The target is the bifunctional protein PyrR.

Target sequence: MSASHDAERAGSARDRAHDDGGGGDARTVLDDQDISRALTRITHEILERNRDSAGLVLLGIPTRGVHLARRIAQRMSDVEDRAITAGALDVTMYRDDLRLKPARALEHTEIPDDIDGKVVVLIDDVLFSGRTIRAALDALTELGRPKAVQLAVLIDRGHRELPIRADFVGKNLPTSLVEQVKVRLTESDGSDAVSITGGQA

Starting minibinder sequence: MRRVFVQDDEGIYIYWPEDLEEVRRILESYRGERTAVKVVFENGRPTPWFILDEDMNLSDVDRTLSFDEYLEYVDERQ

Predicted structure:
């Protein structure tokens, strides 16, 4: 306890939307320009794989997945010269620990008119184990009958439950199990960056 | 059975088969490919994900089944 910095983890009391100086060995692996280029590339890859954008529905997984989805939708709108919006898919009530206590609040779900027969592109910030994506599949099929689901993530860490994989990846960052990947986005965190903190065992 | 998920290099396709014969037809359409398959039954219970290999064998972490053995596995659980 004598070392005053022993409890100093990145983003201690100020790790919310404002950067508070982070822990000692955080390193930035993507800056705002890197994120922008990755999202532009992901947008074009989605359109290339899905020739008819009218058959697409973009859904972000809260919180940061929604910000990313909206950025992608704006880019896609510019490319297609028409208004394309992103929705949001809250998967909280589809996780195992919550199914025995029905939640009334789907407050972050904003589903476009009709997902039936569509290709739904789910957008998330980090793919780690795939548990969030599994919950998202359960949620989607309770809400409608999409034809297919594709997954876009800004970061893929490579530690997923088989066989979930992302179809569109901003950056592959294979990390050890003790490392943490943090995505910051202006909409929620005040700045755009991806950083890795080394496990401070 | 309620849903069949098939993951290939294009994404996760979702099918709504009415019976086991439809499941057979869906999976046979992937012959020669390597995909992942999950079935969710009418009661909402899912199978594990299985890898459907190029020769139509299905494996998970515990076992490998021939295609016919897999269809029986699904039939017994619906």
């Amino acid at each position: 306890m004598s070392a005053s910095h022993d409890a100093e983890r990145a983003g201690s009391a100020r790790d919310r939307a404002h950067d508070d100086g982070g822990g000692g060995d955080a390193r930035t692996v993507l800056d705002d320009q890197d994120i922008s280029r990755a999202l532009t590339r992901i947008t074009h890859e989605i359109l290339e794989r899905n020739r008819d954008s009218a058959g697409l529905v973009l859904l972000g997984i809260p919180t940061r997945g929604v910000h990313l989805a909206r950025r992608i939708a704006q880019r896609m709108s510019d490319v297609e010269d028409r208004a394309i919006t992103a929705g949001a898919l809250d998967v909280t009530m589809y996780r195992d620990d919550l199914r025995l206590k029905p939640a009334r609040a789907l407050e972050h779900t904003e589903i476009p008119d009709d997902i039936d027969g569509k290709v739904v592109v789910l957008i998330d910030d980090v793919l780690f184990s795939g548990r969030t994506i599994r919950a998202a599949l359960d949620a989607l099929t309770e809400l409608g009958r999409p034809k297919a689901v594709q997954l876009a993530v800004l970061i893929d860490r490579g530690h997923r439950e088989l066989p979930i994989r992302a179809d569109f990846v901003g950056k592959n960052l294979p990390t050890s199990l003790v490392e943490q990947v943090k995505v910051r986005l202006t909409e929620s965190d005040g700045s755009d960056a991806v950083s890795i903190t080394g496990g401070q065992a | 059975m309620r849903r069949v998920f098939v993951q290939d290099d294009e994404g996760i396709y979702i099918y709504w088969p009415e019976d086991l014969e439809e499941v057979r037809r869906i999976l046979e359409s992937y012959r020669g490919e390597r995909t992942a398959v999950k079935v969710v039954f009418e009661n909402g219970r899912p199978t594990p994900w299985f890898i459907l290999d190029e020769d139509m064998n299905l494996s998970d972490v515990d076992r490998t089944l021939s295609f016919d053995e897999y269809l029986e596995y699904v039939d017994e659980r619906q």

All structures and outcomes here were computed, and none was confirmed by experiment.

The first mutant was I12M. In the binder's second strand, I12 rested against the target's L137 and paired backbone to backbone with its V149. Predicted binding got far worse than for the starting design, which remained the baseline. The mutant had no reliable placement on the target. Isoleucine branches close to the backbone and favors strands, so flexible methionine may have supported the pairing less well.

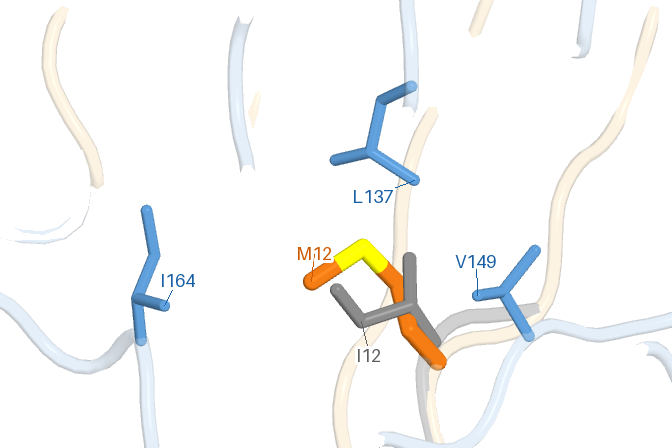
I12M near target L137, V149 and I164, with the old side chain gray, the new one orange and target residues blue. Here and below, any dashes link polar atoms that lie close in one sampled model; the discussion ignores those that don't recur across predictions.

Next came two loop swaps, W16Y and P46A. The binder's W16 lay against target T141 and R145, while P46 had no lasting contact. Once both were made, the predicted interaction was strengthened, and this mutant became the baseline. Y16 kept the R145 contact, gave up T141 and hydrogen-bonded to the target's P146 backbone, while A46 stayed off the interface. Tyrosine's pairing of a ring with a hydroxyl may suit this spot, though neither swap was tested alone.

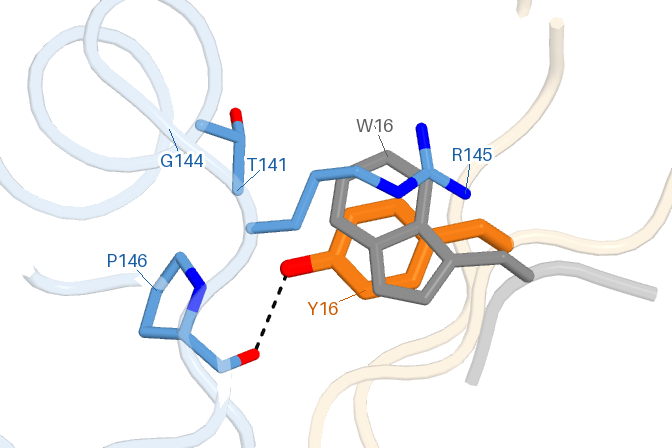
W16Y beside target T141, G144, R145 and P146.

F5I and E10A were tried together. F5, in the binder's first strand, touched target L137, and the backbone of loop residue E10 hydrogen-bonded to target Q150. Edited this way, the binder was expected to bind far less strongly, and its position became uncertain. Alanine can make the same backbone bond, so losing the aromatic ring was a plausible cause, but losing the charge could also have mattered.

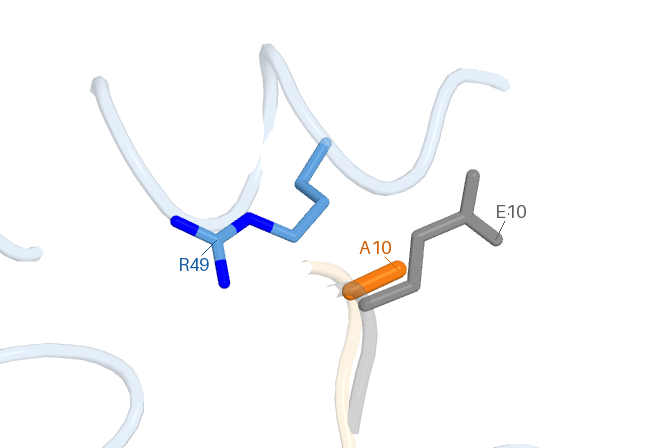
E10A near target R49.

D8F changed a binder loop residue whose backbone hydrogen-bonded to target R165. The model indicated impaired binding. F8 found no stable contact, and neighboring Q7 lost its bond to the R165 backbone, although binder E10 reached target R49 and binder G11 bonded to target D167. A bulky ring in place of a small, turn-friendly aspartate probably rearranged the loop.

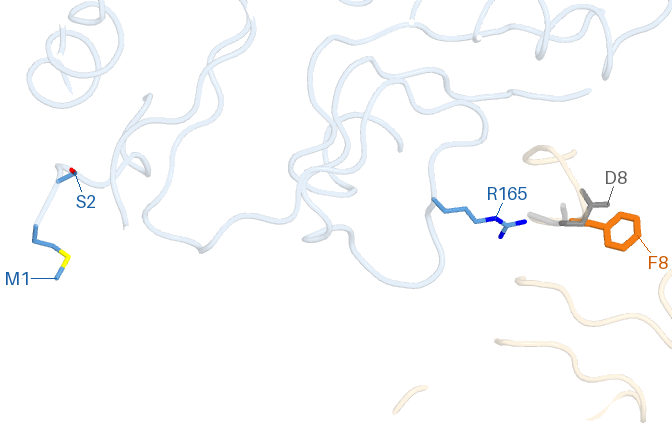
D8F with target M1, S2 and R165.

Another mutant combined D9E and Y16K. The binder's D9 bonded through its backbone to target R49, and Y16 engaged target R145 and P146. Taking on both swaps brought a predicted loss of binding. E9 kept its bond, but K16 put a positive charge beside R145 and no longer bonded to P146. Binder I14 also lost its backbone pairing with target K147, despite added contacts at binder I12 and A36. Charge repulsion was a likely contributor, though D9E may have shared the blame.

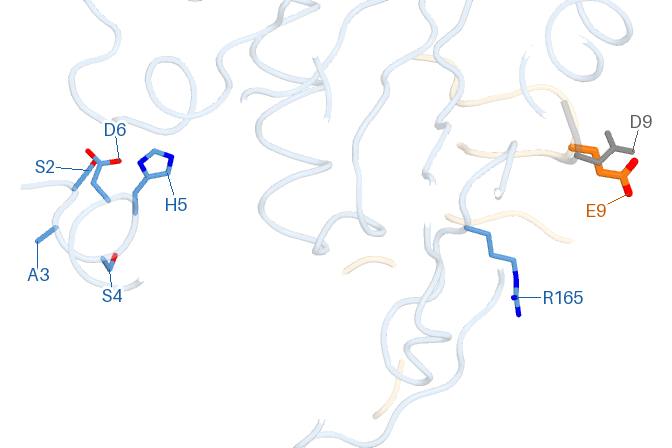
D9E near target residues S2 to D6 and R165.

F5H and Q7T both altered the binder's first strand, where F5 touched target L137 and Q7 hydrogen-bonded to the target's R165 backbone. Next to the baseline, this variant was predicted to bind far worse. H5 still met L137 and binder E10 picked up target R49, but T7 only grazed target P163. Threonine was probably too short to replace glutamine's bond, and polar histidine may have been a poorer partner for leucine.

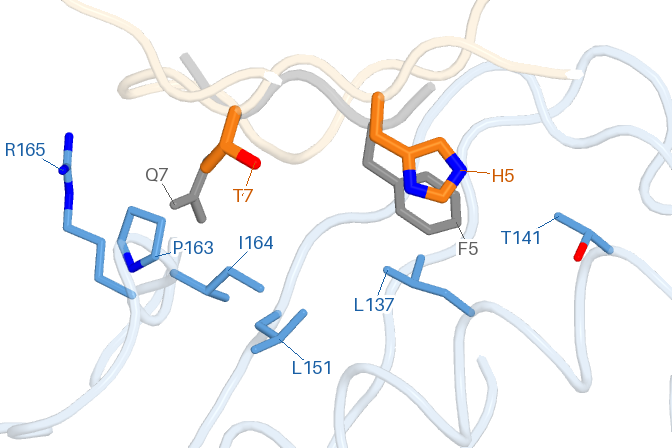
Q7T and F5H among target L137, T141, P163, I164 and R165.

D9H was paired with W49I. The backbone of binder D9 bonded to target R49, while W49, in another binder loop, covered target P163 and I164. With these swaps, computed binding got far worse, and no dependable arrangement of the complex emerged. Isoleucine offers much less nonpolar surface than tryptophan, which may have weakened that patch, but its effect could not be separated from that of D9H.

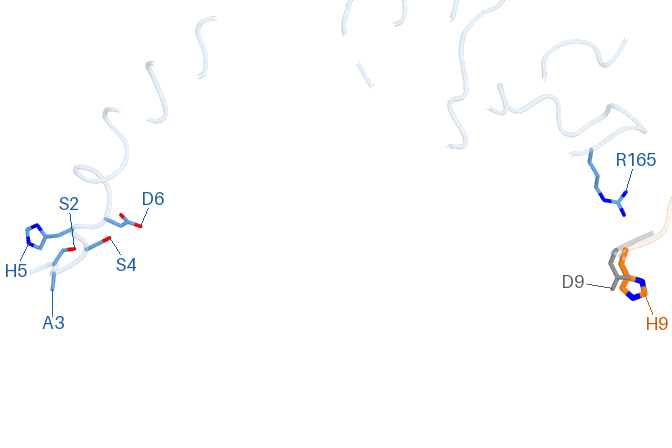
D9H near target residues S2 to D6 and R165.

I14L changed a residue of the binder's second strand that touched target T141 and paired with the backbone of target K147. Once it was made, the modelled interaction was undermined. L14 preserved the pairing, but left T141 for target P146, A148 and V149. Having new neighbors did not make up for the change, perhaps because isoleucine's shape better suited both the strand and the T141 contact.

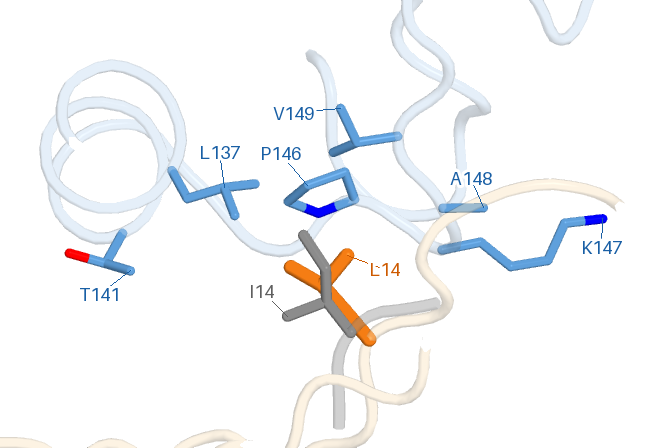
I14L among target L137, T141 and P146 to V149.

Q7F replaced the binder glutamine that hydrogen-bonded to the target's R165 backbone. So edited, the binder was predicted to hold the target less strongly. F7 spread across target P163, I164 and R165, but its ring could not supply the hydrogen bond. Along with the mutant carrying Q7T, this suggested that position 7 benefited from both reach and a polar tip.

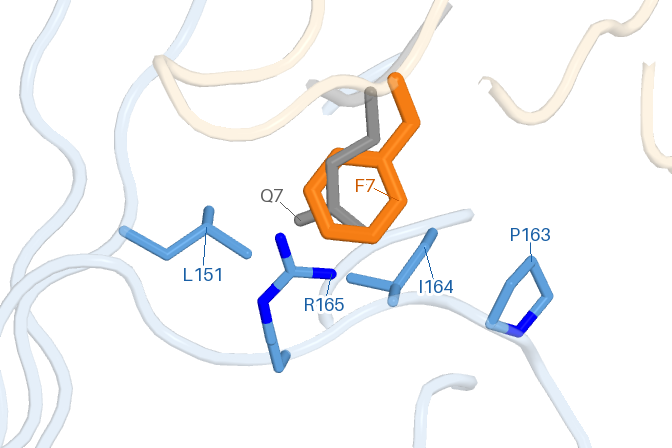
Q7F beside target L151, P163, I164 and R165.

A36P fell in the binder's third strand, where alanine touched target P163. The model pointed to improved binding, and the swap joined the baseline. P36 sat against target I164 instead, and nearby binder R34 gained a hydrogen bond to the P163 backbone. Proline often disrupts strands, but here its rigid, nonpolar ring may have fitted the surface and helped position R34.

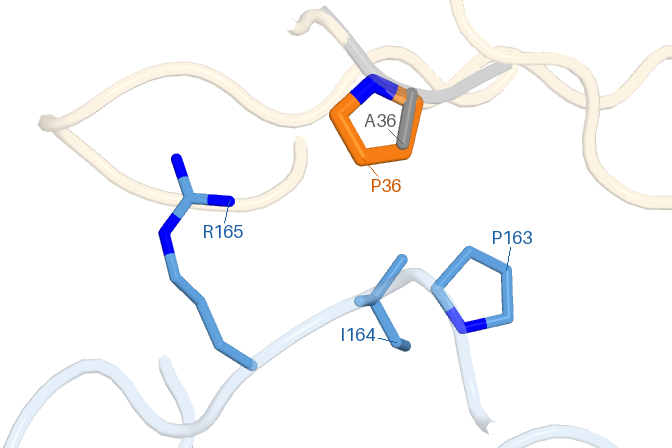
A36P beside target P163, I164 and R165.

Further along that strand, K38Y replaced a lysine with no persistent target contact in the baseline. The predicted result was a loss of binding. Y38 leaned on target R134 and hydrogen-bonded to it and to D138. Meanwhile, binder Q7 and P36 left target I164, and R34 lost its bond, as other contacts formed with target P163 and L137. The tyrosine seemed to have gained its partners by shifting the binder out of a better fit.

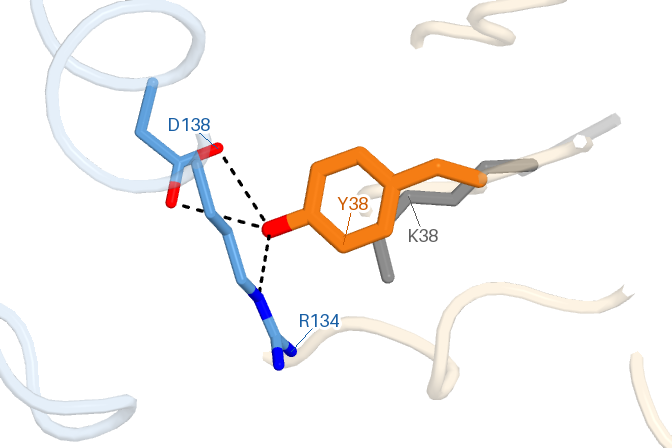
K38Y with target R134 and D138.

G11I and I12Y changed adjacent binder positions. G11, in the loop, only brushed target V149, Q150 and D167, while I12 paired with the V149 backbone. Compared with the baseline, this variant was expected to bind far worse, and it could not be placed with confidence. Both swaps added bulk where the strands met, and removing glycine may also have strained the turn.

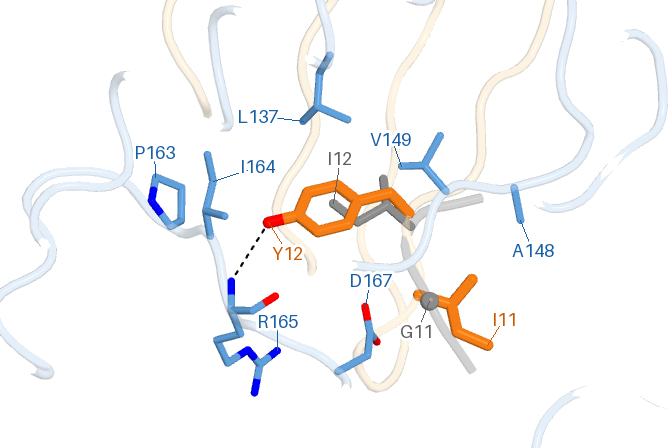
I12Y and G11I near target L137, A148, V149, I164 and D167.

V4A shortened a residue in the binder's first strand that had no regular contact with the target. Here, predicted binding got far worse. A4 made no contact either, while binder R34 lost its bond to target P163 and binder I51 moved against that proline. These small shifts did not explain so large a drop. Valine may have been supporting the binder's own sheet.

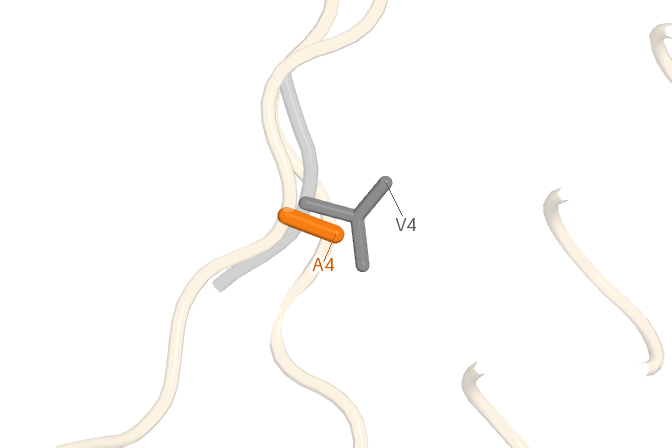
V4A, with no target residue close enough to be drawn.

E10Q came with Y16H. Binder E10 touched target R49 and bonded through its backbone to Q150, while binder Y16 lay against target R145 and bonded to P146. Once both were in place, the predicted interaction was severely undermined, leaving no trustworthy bound position. The swaps removed a negative charge near an arginine and a hydroxyl near the target's backbone, and either loss could have been responsible.

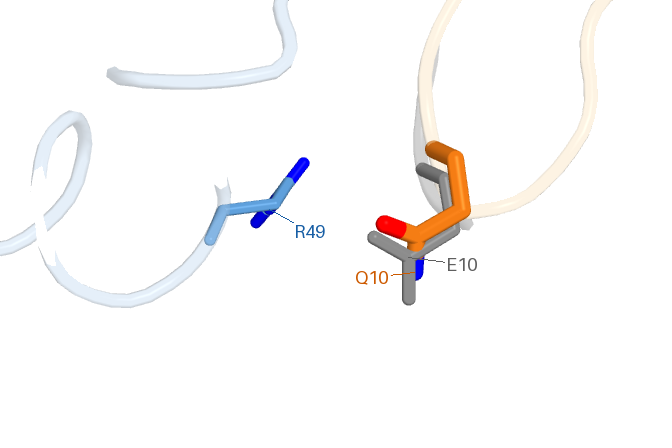
E10Q near target R49.

R2K exchanged one positive residue for another near the binder's N-terminus, where R2 had no consistent target contact. With this swap, the binder was expected to bind far less strongly. K2 formed a salt bridge with target E142, but binder P36 slid from target I164 to P163 and R34 lost its hydrogen bond. The new bridge may have come with a less favorable seating, though the size of the drop remained unexplained.

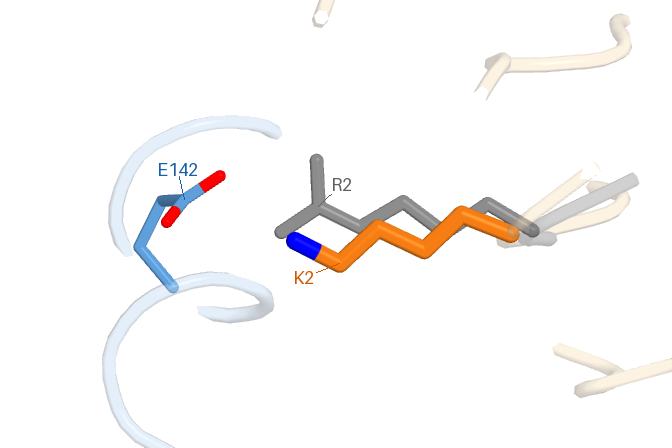
R2K beside target E142.

I12F put a ring on the binder residue that paired with the target's V149 backbone. The calculation showed badly impaired binding, with no convincing placement of the binder. Methionine, phenylalanine and tyrosine (the last alongside G11I) had now all fared this way. The site probably needed the compact, branched shape of isoleucine, beyond simply a nonpolar side chain.

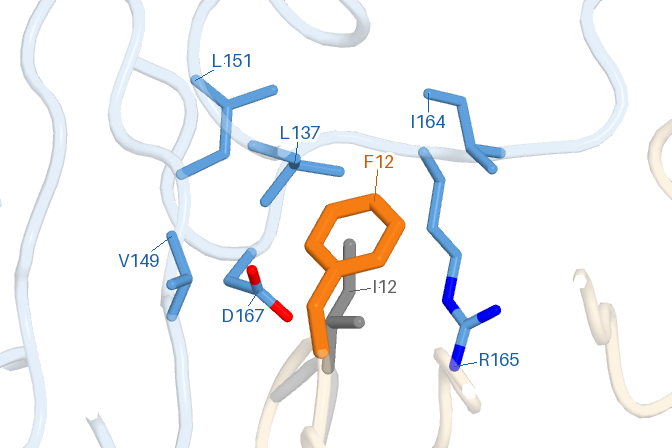
I12F among target L137, V149, L151 and I164.

R2K was then combined with D9Q. Binder R2 had no settled contact, and the D9 backbone bonded to target R49. Together, the swaps led to a large predicted loss of binding. Q9 kept its bond, K2 made no salt bridge this time, binder P36 gained target P163, and R34 again lost its bond. Since R2K alone had caused a large drop, this said little about D9Q itself.

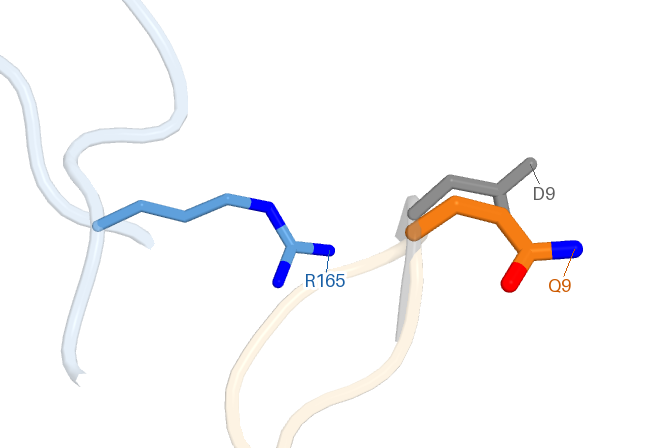
D9Q near target R165.

Y13N replaced a tyrosine in the binder's second strand that lay over target K147 and A148. Next to the baseline, this variant was predicted to bind better, and the swap was kept. N13 made only glancing contact with those residues, while its neighbor I14 now settled against both. Removing the large ring may have let the paired strands sit more snugly.

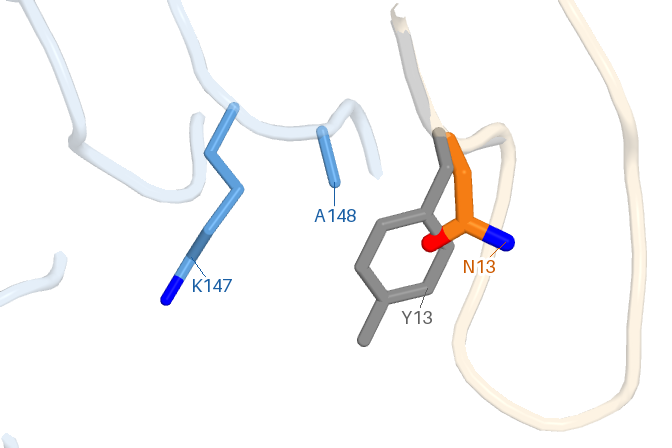
Y13N beside target K147 and A148.

That mutant was the best design overall. It carried W16Y, P46A, A36P and Y13N, had a confidently modelled interface, and was predicted to bind far better than the start.

Final sequence: MRRVFVQDDEGINIYYPEDLEEVRRILESYRGERTPVKVVFENGRATPWFILDEDMNLSDVDRTLSFDEYLEYVDERQ

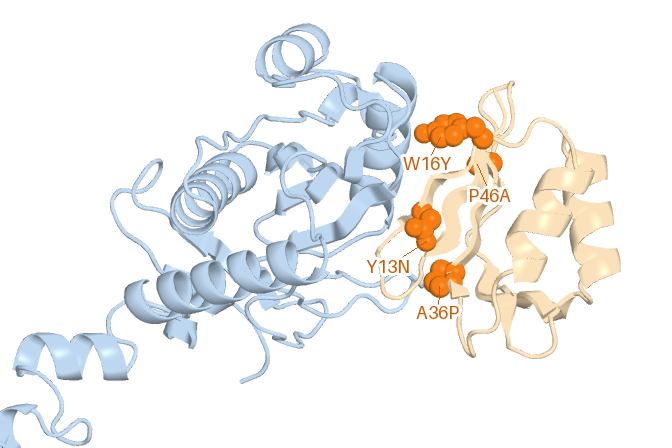
The final complex, with the target pale blue, the binder pale orange and side chains that differ from the start as orange spheres.

For this target, the predictions favored a binder strand paired with the backbone of target K147 and V149, with isoleucine at binder positions 12 and 14 and the smaller asparagine between them. Nonpolar contacts surrounded that pairing: binder F5 met target L137 and T141, W49 covered target L137, P163 and I164, and P36 touched I164. Large aromatics at 5 and 49 looked worth keeping, although they were only replaced alongside other swaps.

Polar contacts completed the interface. Position 7 favored glutamine, which could reach the target's R165 backbone. The binder's acidic D8–D9–E10 loop made backbone bonds to target R165, R49 and Q150, respectively, with D9 also forming a salt bridge to R165. Binder R3 bonded to target T141, R34 to the P163 backbone, and Y16 to the P146 backbone while resting against R145.

The predictions argued against longer or bulkier side chains at binder position 12, leucine at 14, phenylalanine at 7 or 8, tyrosine at 38 and probably a positive charge facing target R145. They also favored leaving binder R2 and V4 alone, even though neither held steady contact with the target.